The binder covered a patch of the Streptomyces DUF1036 domain-containing protein where strands meet loops. The strands contributed mostly aromatic and other nonpolar side chains, while the loops added a glycine- and valine-rich stretch and a mixture of hydrophobic, polar and charged residues.

Target sequence: MLQYLNSCPFMVSVAIMRHTPNCPDGGDWTKEGWWNIPPGGSAIAYDGDLGAVYPWWCDYVMGGGVVWPGSGIYRYLTLRRFRWCEWTSSSDAFQANMYLFNVDGAADQTWNIVP

Starting nanobody (VHH) sequence: QVQLQESGGGLVQAGGSLRLSCAASERLDNNYIVGWFRQGPGKEREFAAAIVFVIDHAYYADSVKGRFTISRDNDKNTVYLQMNSLKPDDTAVYYCAAVELLFLDLPTEEDDYDYWGQGTQVTVSS

In silico complex, binder last:
């Protein structure tokens, strides 16, 4: 599973982008938001064996008036709830700099979100 | 206790421009959304524009897109509404409003906003 822990004193919100070949609206990735995680809380963003899926992922984390750094993977997201193919956008979308990571064959990955 | 004060209203001819200011009594951190609503004669208060501070993202009602621009001054607790190509239908009391971004959405309803100014009158003559 892909899990996020919120060690911040404020709520954080997480979006992910997962490899999904032949996404119906185009591209090979699905982006989805939002997991809203209260202070000291956690969320499971993907409930499956990470070793059974493509190991590269992206995320986007914001909360408490900050945005966590990205790695130059730019996608349009919305502040509404969404589940979109990677290039899908809307009239209320903003460009997000997403963070690229690899789960390196692990079955589980936990990210600890700190201030 | 955030207090908001609008200024810059007045009388202007159709096709003209005005810039409204919204000053906050204290610095609003990046976890705020600040917006503008308006209420025309005999009408309900309606959303016009807002800016999400943390991502510097502005969004607008369809009736003002392309004519109005919302911005903020990072060094001052002030949000601006630049109104261009004004029409008589833009005549209204303009209200500044603010809310903390506690969960992700795009607030466009007056009940979404917690803090309100007293309003400034804009009158566009034909």
């Amino acid at each position: 599973m892909l899990q996020y822990l919120n060690s911040c004193p404020f709520m954080v919100s997480v979006a992910i982008m997962r490899h999904t070949p032949n996404c119906p609206d185009g591209g090979d990735w699905t982006k989805e938001g939002w997991w809203n995680i209260p202070p000291g809380g956690s969320a499971i963003a993907y409930d499956g064996d990470l070793g059974a899926v493509y190991p590269w992922w992206c995320d986007y984390v914001m909360g408490g008036g900050v945005v966590w750094p990205g790695s130059g993977i730019y996608r349009y997201l919305t502040l509404r709830r969404f589940r979109w193919c990677e290039w899908t956008s809307s009239s209320d979308a903003f460009q997000a700099n997403m963070y690229l990571f690899n789960v390196d064959g692990a079955a589980d990955q936990t990210w600890n979100i700190v201030p | 206790q955030v207090q908001l004060q609008e200024s810059g209203g007045g009388l202007v001819q159709a096709g003209g421009s005005l810039r409204l200011s919204c000053a906050a009594s204290e610095r609003l951190d990046n976890n705020y959304i600040v917006g503008w609503f308006r209420q025309g004669p005999g009408k309900e208060r309606e959303f016009a524009a807002a800016i999400v501070f943390v991502i510097d993202h502005a969004y607008y009602a369809d009736s003002v897109k392309g004519r109005f621009t919302i911005s903020r001054d990072n060094d001052k607790n002030t949000v601006y509404l630049q109104m261009n190509s004004l029409k008589p239908d833009d005549t209204a009391v303009y209200y500044c409003a603010a809310v903390e971004l506690l969960f992700l959405d795009l607030p466009t309803e007056e009940d979404d906003y917690d803090y309100w100014g007293q309003g400034t009158q804009v009158t566009v003559s034909s």

Residues were numbered sequentially along each chain, not by an antibody scheme. The patch comprised target S13, W34, N36, Y60, M62 and F94 in strands, and M11, G64 to V67, T78 to R80 and S91 to A93 in loops. All structures and outcomes were computed predictions, and none was tested experimentally. In each round, a script mutated the best design so far, called the template. The starting nanobody could not be placed on the target with confidence.

Round 1 introduced E110D in the binder's CDR3, where the glutamate had no assignable contacts. Computed binding stayed about level. Shortening the acidic side chain left the placement as uncertain as before, and the starting design remained the template.

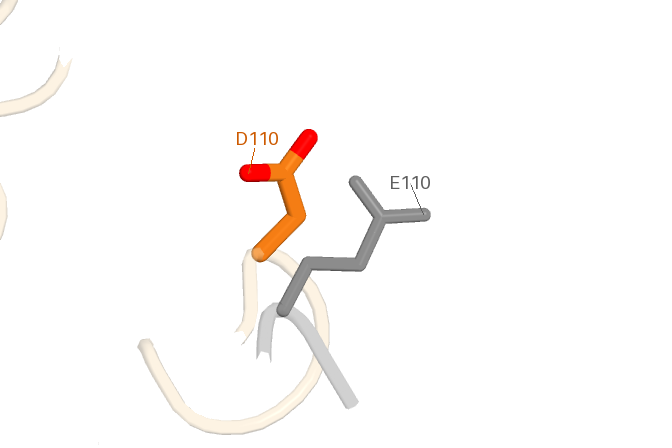
E110D, with the old side chain in gray and the new one in orange; target residues, blue in close-ups, were too distant to be drawn. In every panel, a dashed line is a polar contact in that particular model; some don't hold up in repeat predictions, and the text doesn't count them.

Round 2 combined mutations in CDR1 and CDR3, N31T+V99L, again at positions without defined target partners. Computed binding went up, and the variant became the template. Binder T31 now rested against target G64, whereas L99 made no consistent contact. Threonine's methyl group may have suited the backbone left exposed by glycine, but L99 could have acted indirectly, so neither mutation could be credited alone.

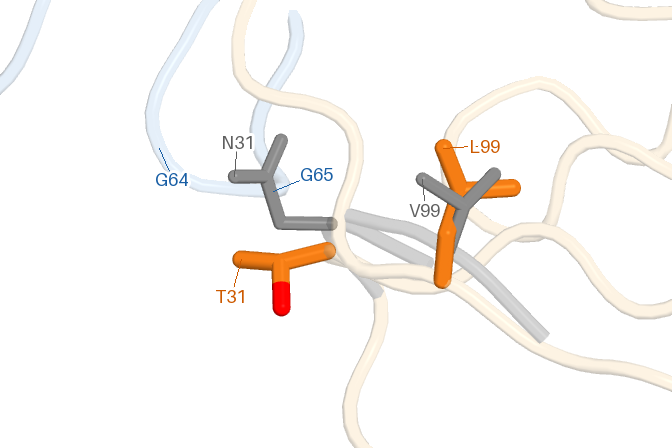
Binder mutations N31T+V99L, with target G64 and G65.

In round 3, V52F+D105V replaced a CDR2 valine that lay against target L79 and a CDR3 aspartate that grazed target L79 and R80. The pair brought computed binding down and was discarded. No reliable pose emerged. The phenyl ring may have crowded L79, or losing the aspartate may have altered CDR3, but the effects were not separated.

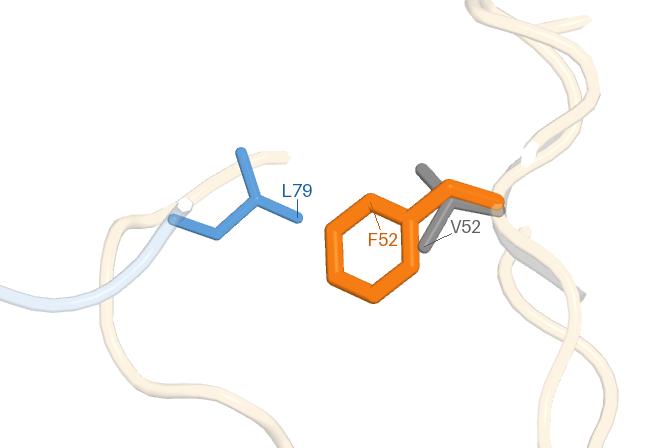
Binder mutation V52F beside target L79.

Round 4 tested E109D, at a CDR3 glutamate with no persistent target contact. Computed binding rose sharply, and the mutation was carried forward. D109 had no stable partner either, but the interface changed elsewhere. Binder H57 moved its hydrogen bond from the backbone of target D92 to that of A93, and binder Y59 settled against target L79 and D92. Meanwhile, binder K65 lost its hydrogen bond to target S91, and binder L106 left target L79. The shorter side chain may have adjusted CDR3 and thereby the seating of the nanobody, although the contacts did not reveal how.

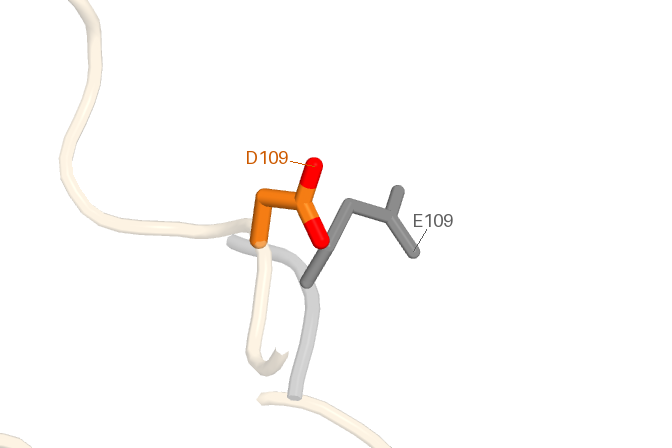
Binder mutation E109D, with no target residue near enough to be shown.

Binder V54, in CDR2, sat against target G65 and V66 when round 5 introduced V54Y. A steep fall in computed binding followed, and the template was kept. The tyrosine touched target M62 and G65 but not V66, and binder F103 lost contact with target M11. A large ring probably fitted poorly against this loop, where a small branched side chain could approach closely.

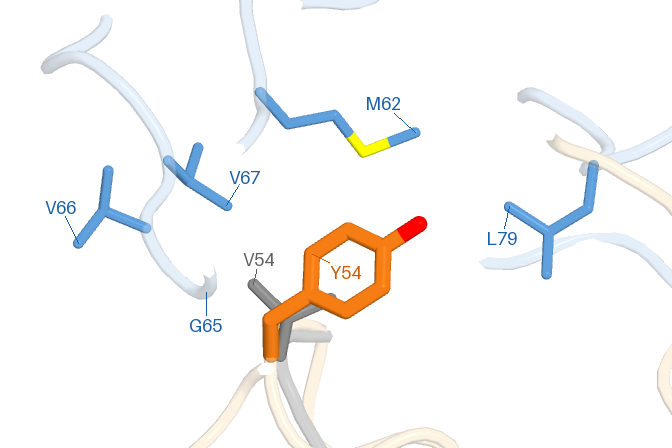
Binder mutation V54Y among target M62, G65, V66, V67 and L79.

Round 6, V54L+H57I, changed the same valine together with the CDR2 histidine that hydrogen-bonded to the backbone of target A93 and leaned on target F94. Computed binding went far down, so neither mutation was retained. L54 reached target M62 and V67 as well as G65 and V66, while I57 kept the F94 contact without the hydrogen bond. Either the added bulk or the missing bond could have been responsible.

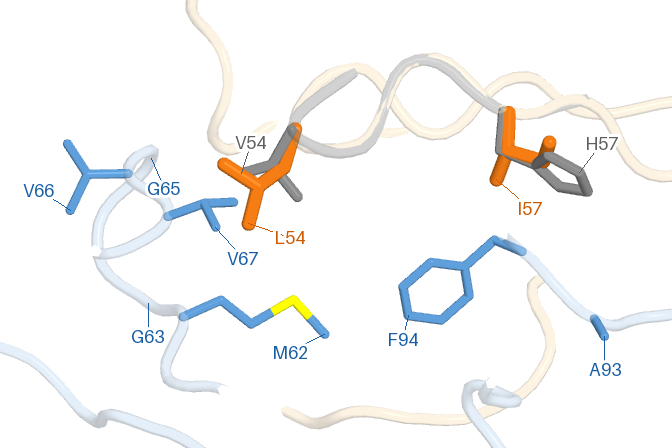
Binder mutations V54L+H57I, with target M62, G65, V66, V67, A93 and F94.

In round 7, H57L+F103M replaced that histidine and a CDR3 phenylalanine that contacted target M11. This lowered computed binding greatly, and the template stood. L57 still met target F94, but its side chain could not hydrogen-bond to A93. M103 touched target N36 in place of M11, and binder I55 came away from target L79. Losing the polar anchor, the aromatic ring or both may have loosened the fit.

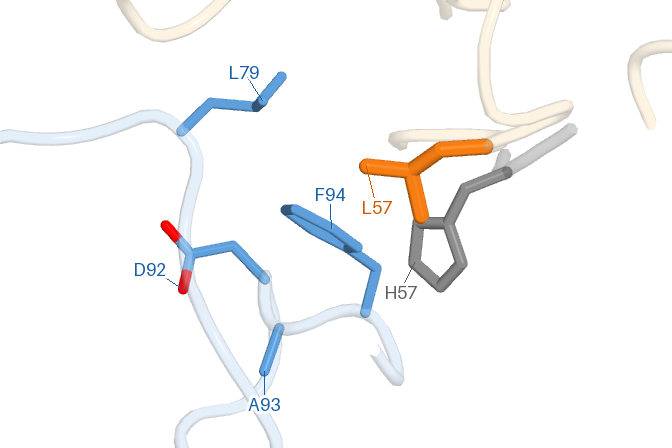
Binder mutation H57L near target L79, D92, A93 and F94.

Round 8 made N30Y in CDR1, where the asparagine lay against target G65. Computed binding dropped steeply, and the asparagine was kept. The tyrosine touched the same glycine, so the contacts did not explain the loss. One possibility was that a bulky ring was hard to accommodate so near the target backbone.

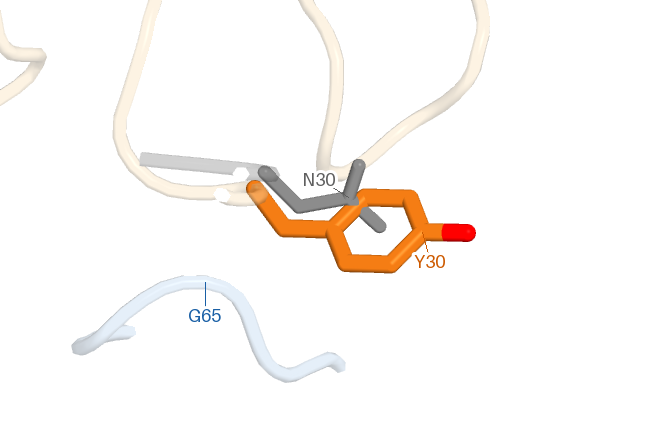
Binder mutation N30Y beside target G65.

Round 9 applied I55F to a CDR2 isoleucine nestled among target M62, L79 and F94. The result was a large decrease in computed binding, and the variant was set aside. It could no longer be positioned with confidence. Since both side chains were hydrophobic, the likely difficulty was shape, with a broad, flat ring replacing a compact, branched group.

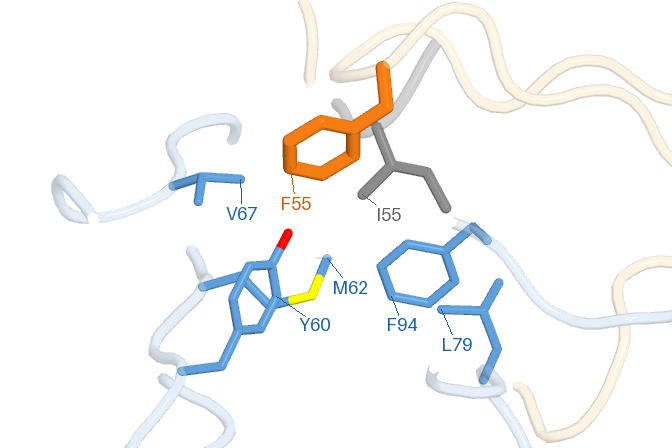
The I55F variant laid onto the template's pose, with target Y60, M62, V67, L79 and F94.

In round 10, V54D+L104R altered the valine on target G65 and V66 and a CDR3 leucine that contacted target S13, W34, M62 and L79. Computed binding fell markedly, leaving the template unchanged. The variant had no dependable pose. Both mutations put charges at largely nonpolar contacts, where shedding water would probably be costly, though their separate shares were unknown.

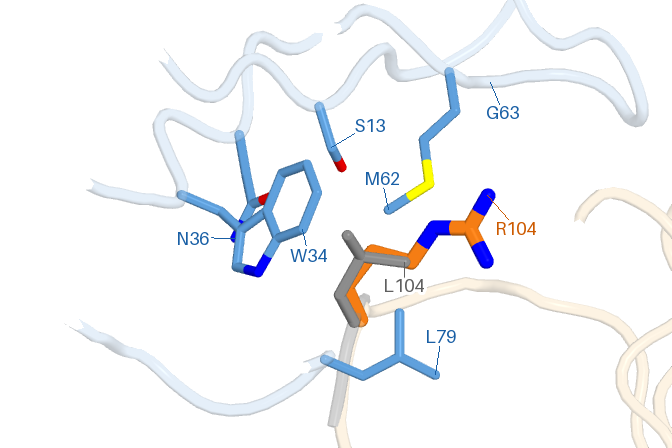
Binder mutation L104R, with target S13, W34, N36, M62 and L79.

Round 11 introduced H57W alone, at the histidine that engaged target A93 and F94. Computed binding went down by a wide margin, and the histidine stayed. Tryptophan preserved both the hydrogen bond and the F94 contact, and also reached target L79 and D92. Binder Y59 lost those same partners, while binder L106 regained L79. The larger ring appeared to displace Y59, suggesting that position 57 needed modest size and that the hydrogen bond alone was insufficient.

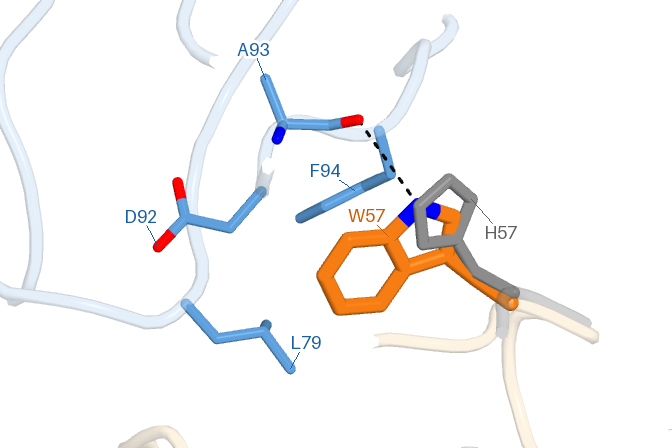
Binder mutation H57W among target L79, D92, A93 and F94.

With L104S, round 12 placed a small polar residue where the binder's leucine had met target S13, W34, M62 and L79. Computed binding declined, and the mutation was not adopted. S104 touched W34 and made a backbone hydrogen bond to S13, and binder F103 gained contact with target N36. These additions apparently did not repay the loss of nonpolar packing against M62 and L79.

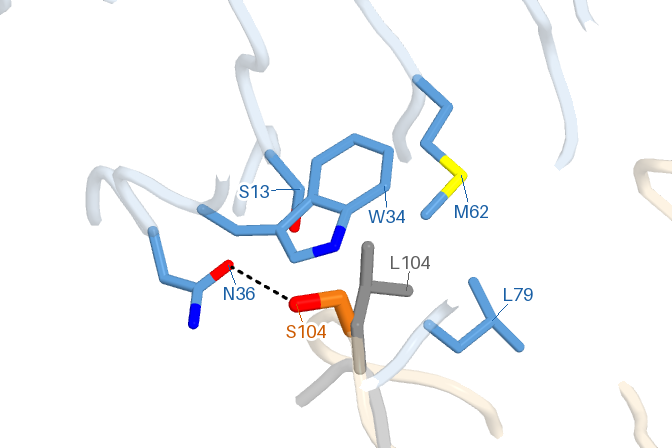
Binder mutation L104S, with target S13, W34, N36, M62 and L79.

Round 13 tested V52S, at a CDR2 valine that by then only brushed target L79. Computed binding was much reduced, and the valine was retained. The model found no convincing placement for the variant. So light a contact hardly accounted for the loss, and the valine may instead have supported the shape of CDR2.

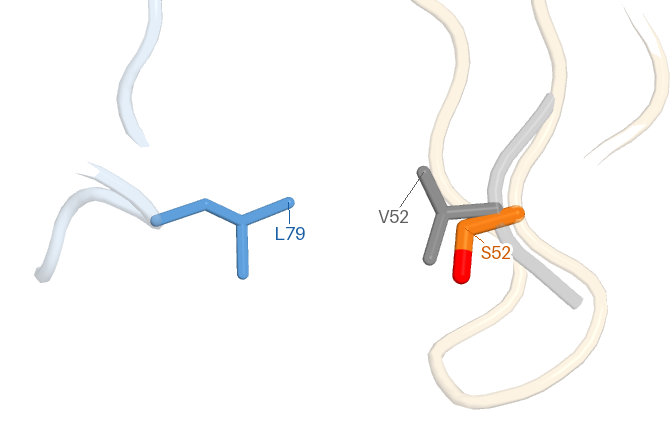
The V52S variant superimposed on the template's pose, with target L79.

Round 14 brought L104P to the leucine that lay against target S13, W34, M62 and L79. This raised computed binding, and the variant became the template. Proline kept all of those partners. Its ring probably preserved the nonpolar packing that serine had lacked, while restricting the CDR3 backbone to a shape suited to the site.

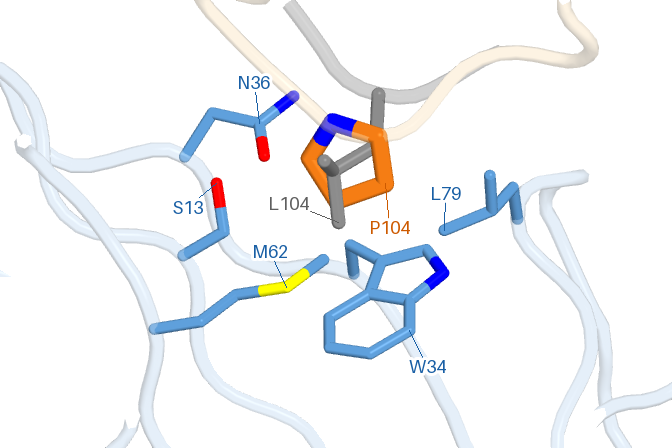
Binder mutation L104P, with target S13, W34, N36, M62 and L79.

In round 15, Y59S exchanged the CDR2 tyrosine that rested on target L79 and D92. Computed binding went down, and the template was unchanged. Serine made no lasting contact, presumably because it was too short to reach the surface that the ring had covered.

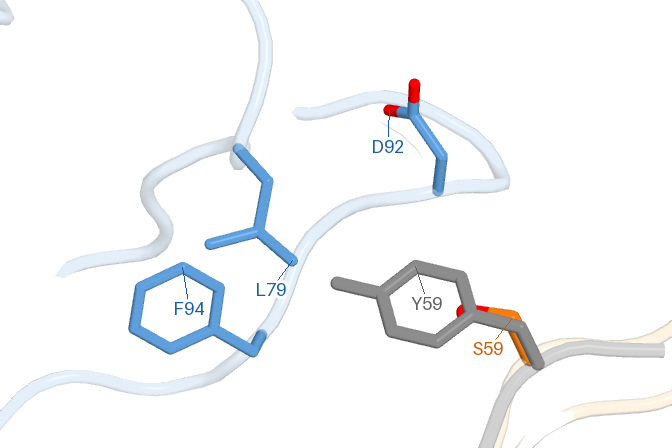
Binder mutation Y59S near target L79, D92 and F94.

Round 16 tried I55M, at the isoleucine that contacted target L79 and F94 in the current template. Computed binding dropped heavily, and the mutation was left behind. As with phenylalanine, the pose became uncertain. Methionine's longer, more flexible chain was also nonpolar, which suggested that isoleucine's branched shape mattered here.

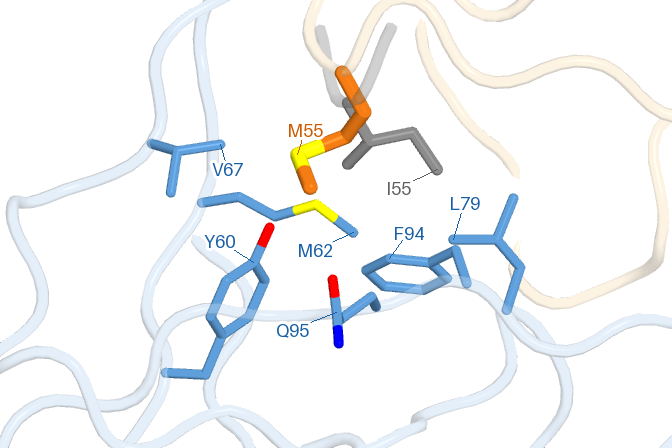
The I55M variant overlaid on the template's pose, with target Y60, M62, V67, L79 and F94.

Round 17, T31Y+F103K, replaced the binder threonine on target G64 and the binder phenylalanine on target M11 and N36. Together they lowered computed binding, and neither was kept. Y31 still touched G64, while K103 retained N36 but lost M11. The loss of aromatic packing against methionine was a plausible cause, although the bulk of Y31 could also have contributed.

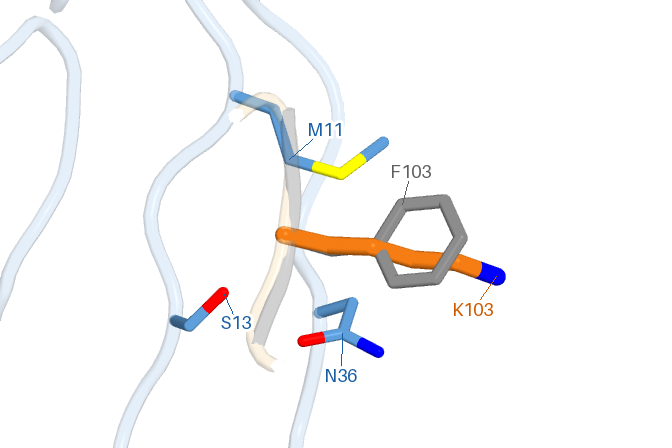
Binder mutation F103K, with target M11, S13 and N36.

The best design overall was the template from round 14, which carried N31T+V99L+L104P+E109D. Its computed binding was far above that of the starting nanobody, and its interface was predicted with confidence.

Final sequence: QVQLQESGGGLVQAGGSLRLSCAASERLDNTYIVGWFRQGPGKEREFAAAIVFVIDHAYYADSVKGRFTISRDNDKNTVYLQMNSLKPDDTAVYYCAALELLFPDLPTDEDDYDYWGQGTQVTVSS

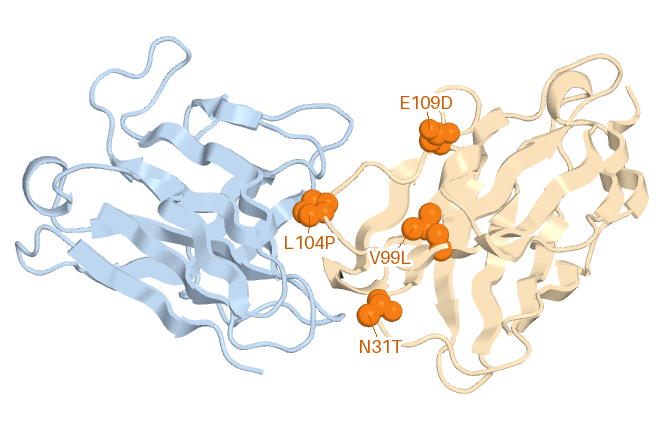
The whole final complex, with the target in pale blue, the binder in pale orange and side chains that differed from the start as orange spheres.

Overall, the predictions favored a closely fitted, mostly nonpolar interface built from CDR2 and CDR3 around target L79. In CDR2, they preferred compact branched side chains, with V54 on target G65 and V66 and I55 on target L79 and F94, and they favored valine at position 52 despite its marginal contact. Binder H57 supplied a modestly sized ring that both lay on target F94 and hydrogen-bonded to the A93 backbone, while the aromatic Y59 covered target L79 and D92. In CDR1, the small N30 and T31 met target G65 and G64, respectively.

In CDR3, the predictions favored a nonpolar residue at position 104, with proline the best of those tried against target S13, W34, M62 and L79, and aspartate over glutamate at position 109, away from direct contact. Binder F103 lay on target M11 and N36, binder D105 formed a hydrogen bond between its backbone and that of target L79, and binder L106 met target R80 and D92, although no round isolated the side-chain preferences of these positions. The changes to avoid were large rings at binder positions 30, 54, 55 and 57, methionine at 55, and serine at 52, 59 or 104. Charges at 54 and 104 were disfavored when introduced together. On this surface, touching more target residues did not by itself raise computed binding, and matching side-chain size and shape appeared to matter more.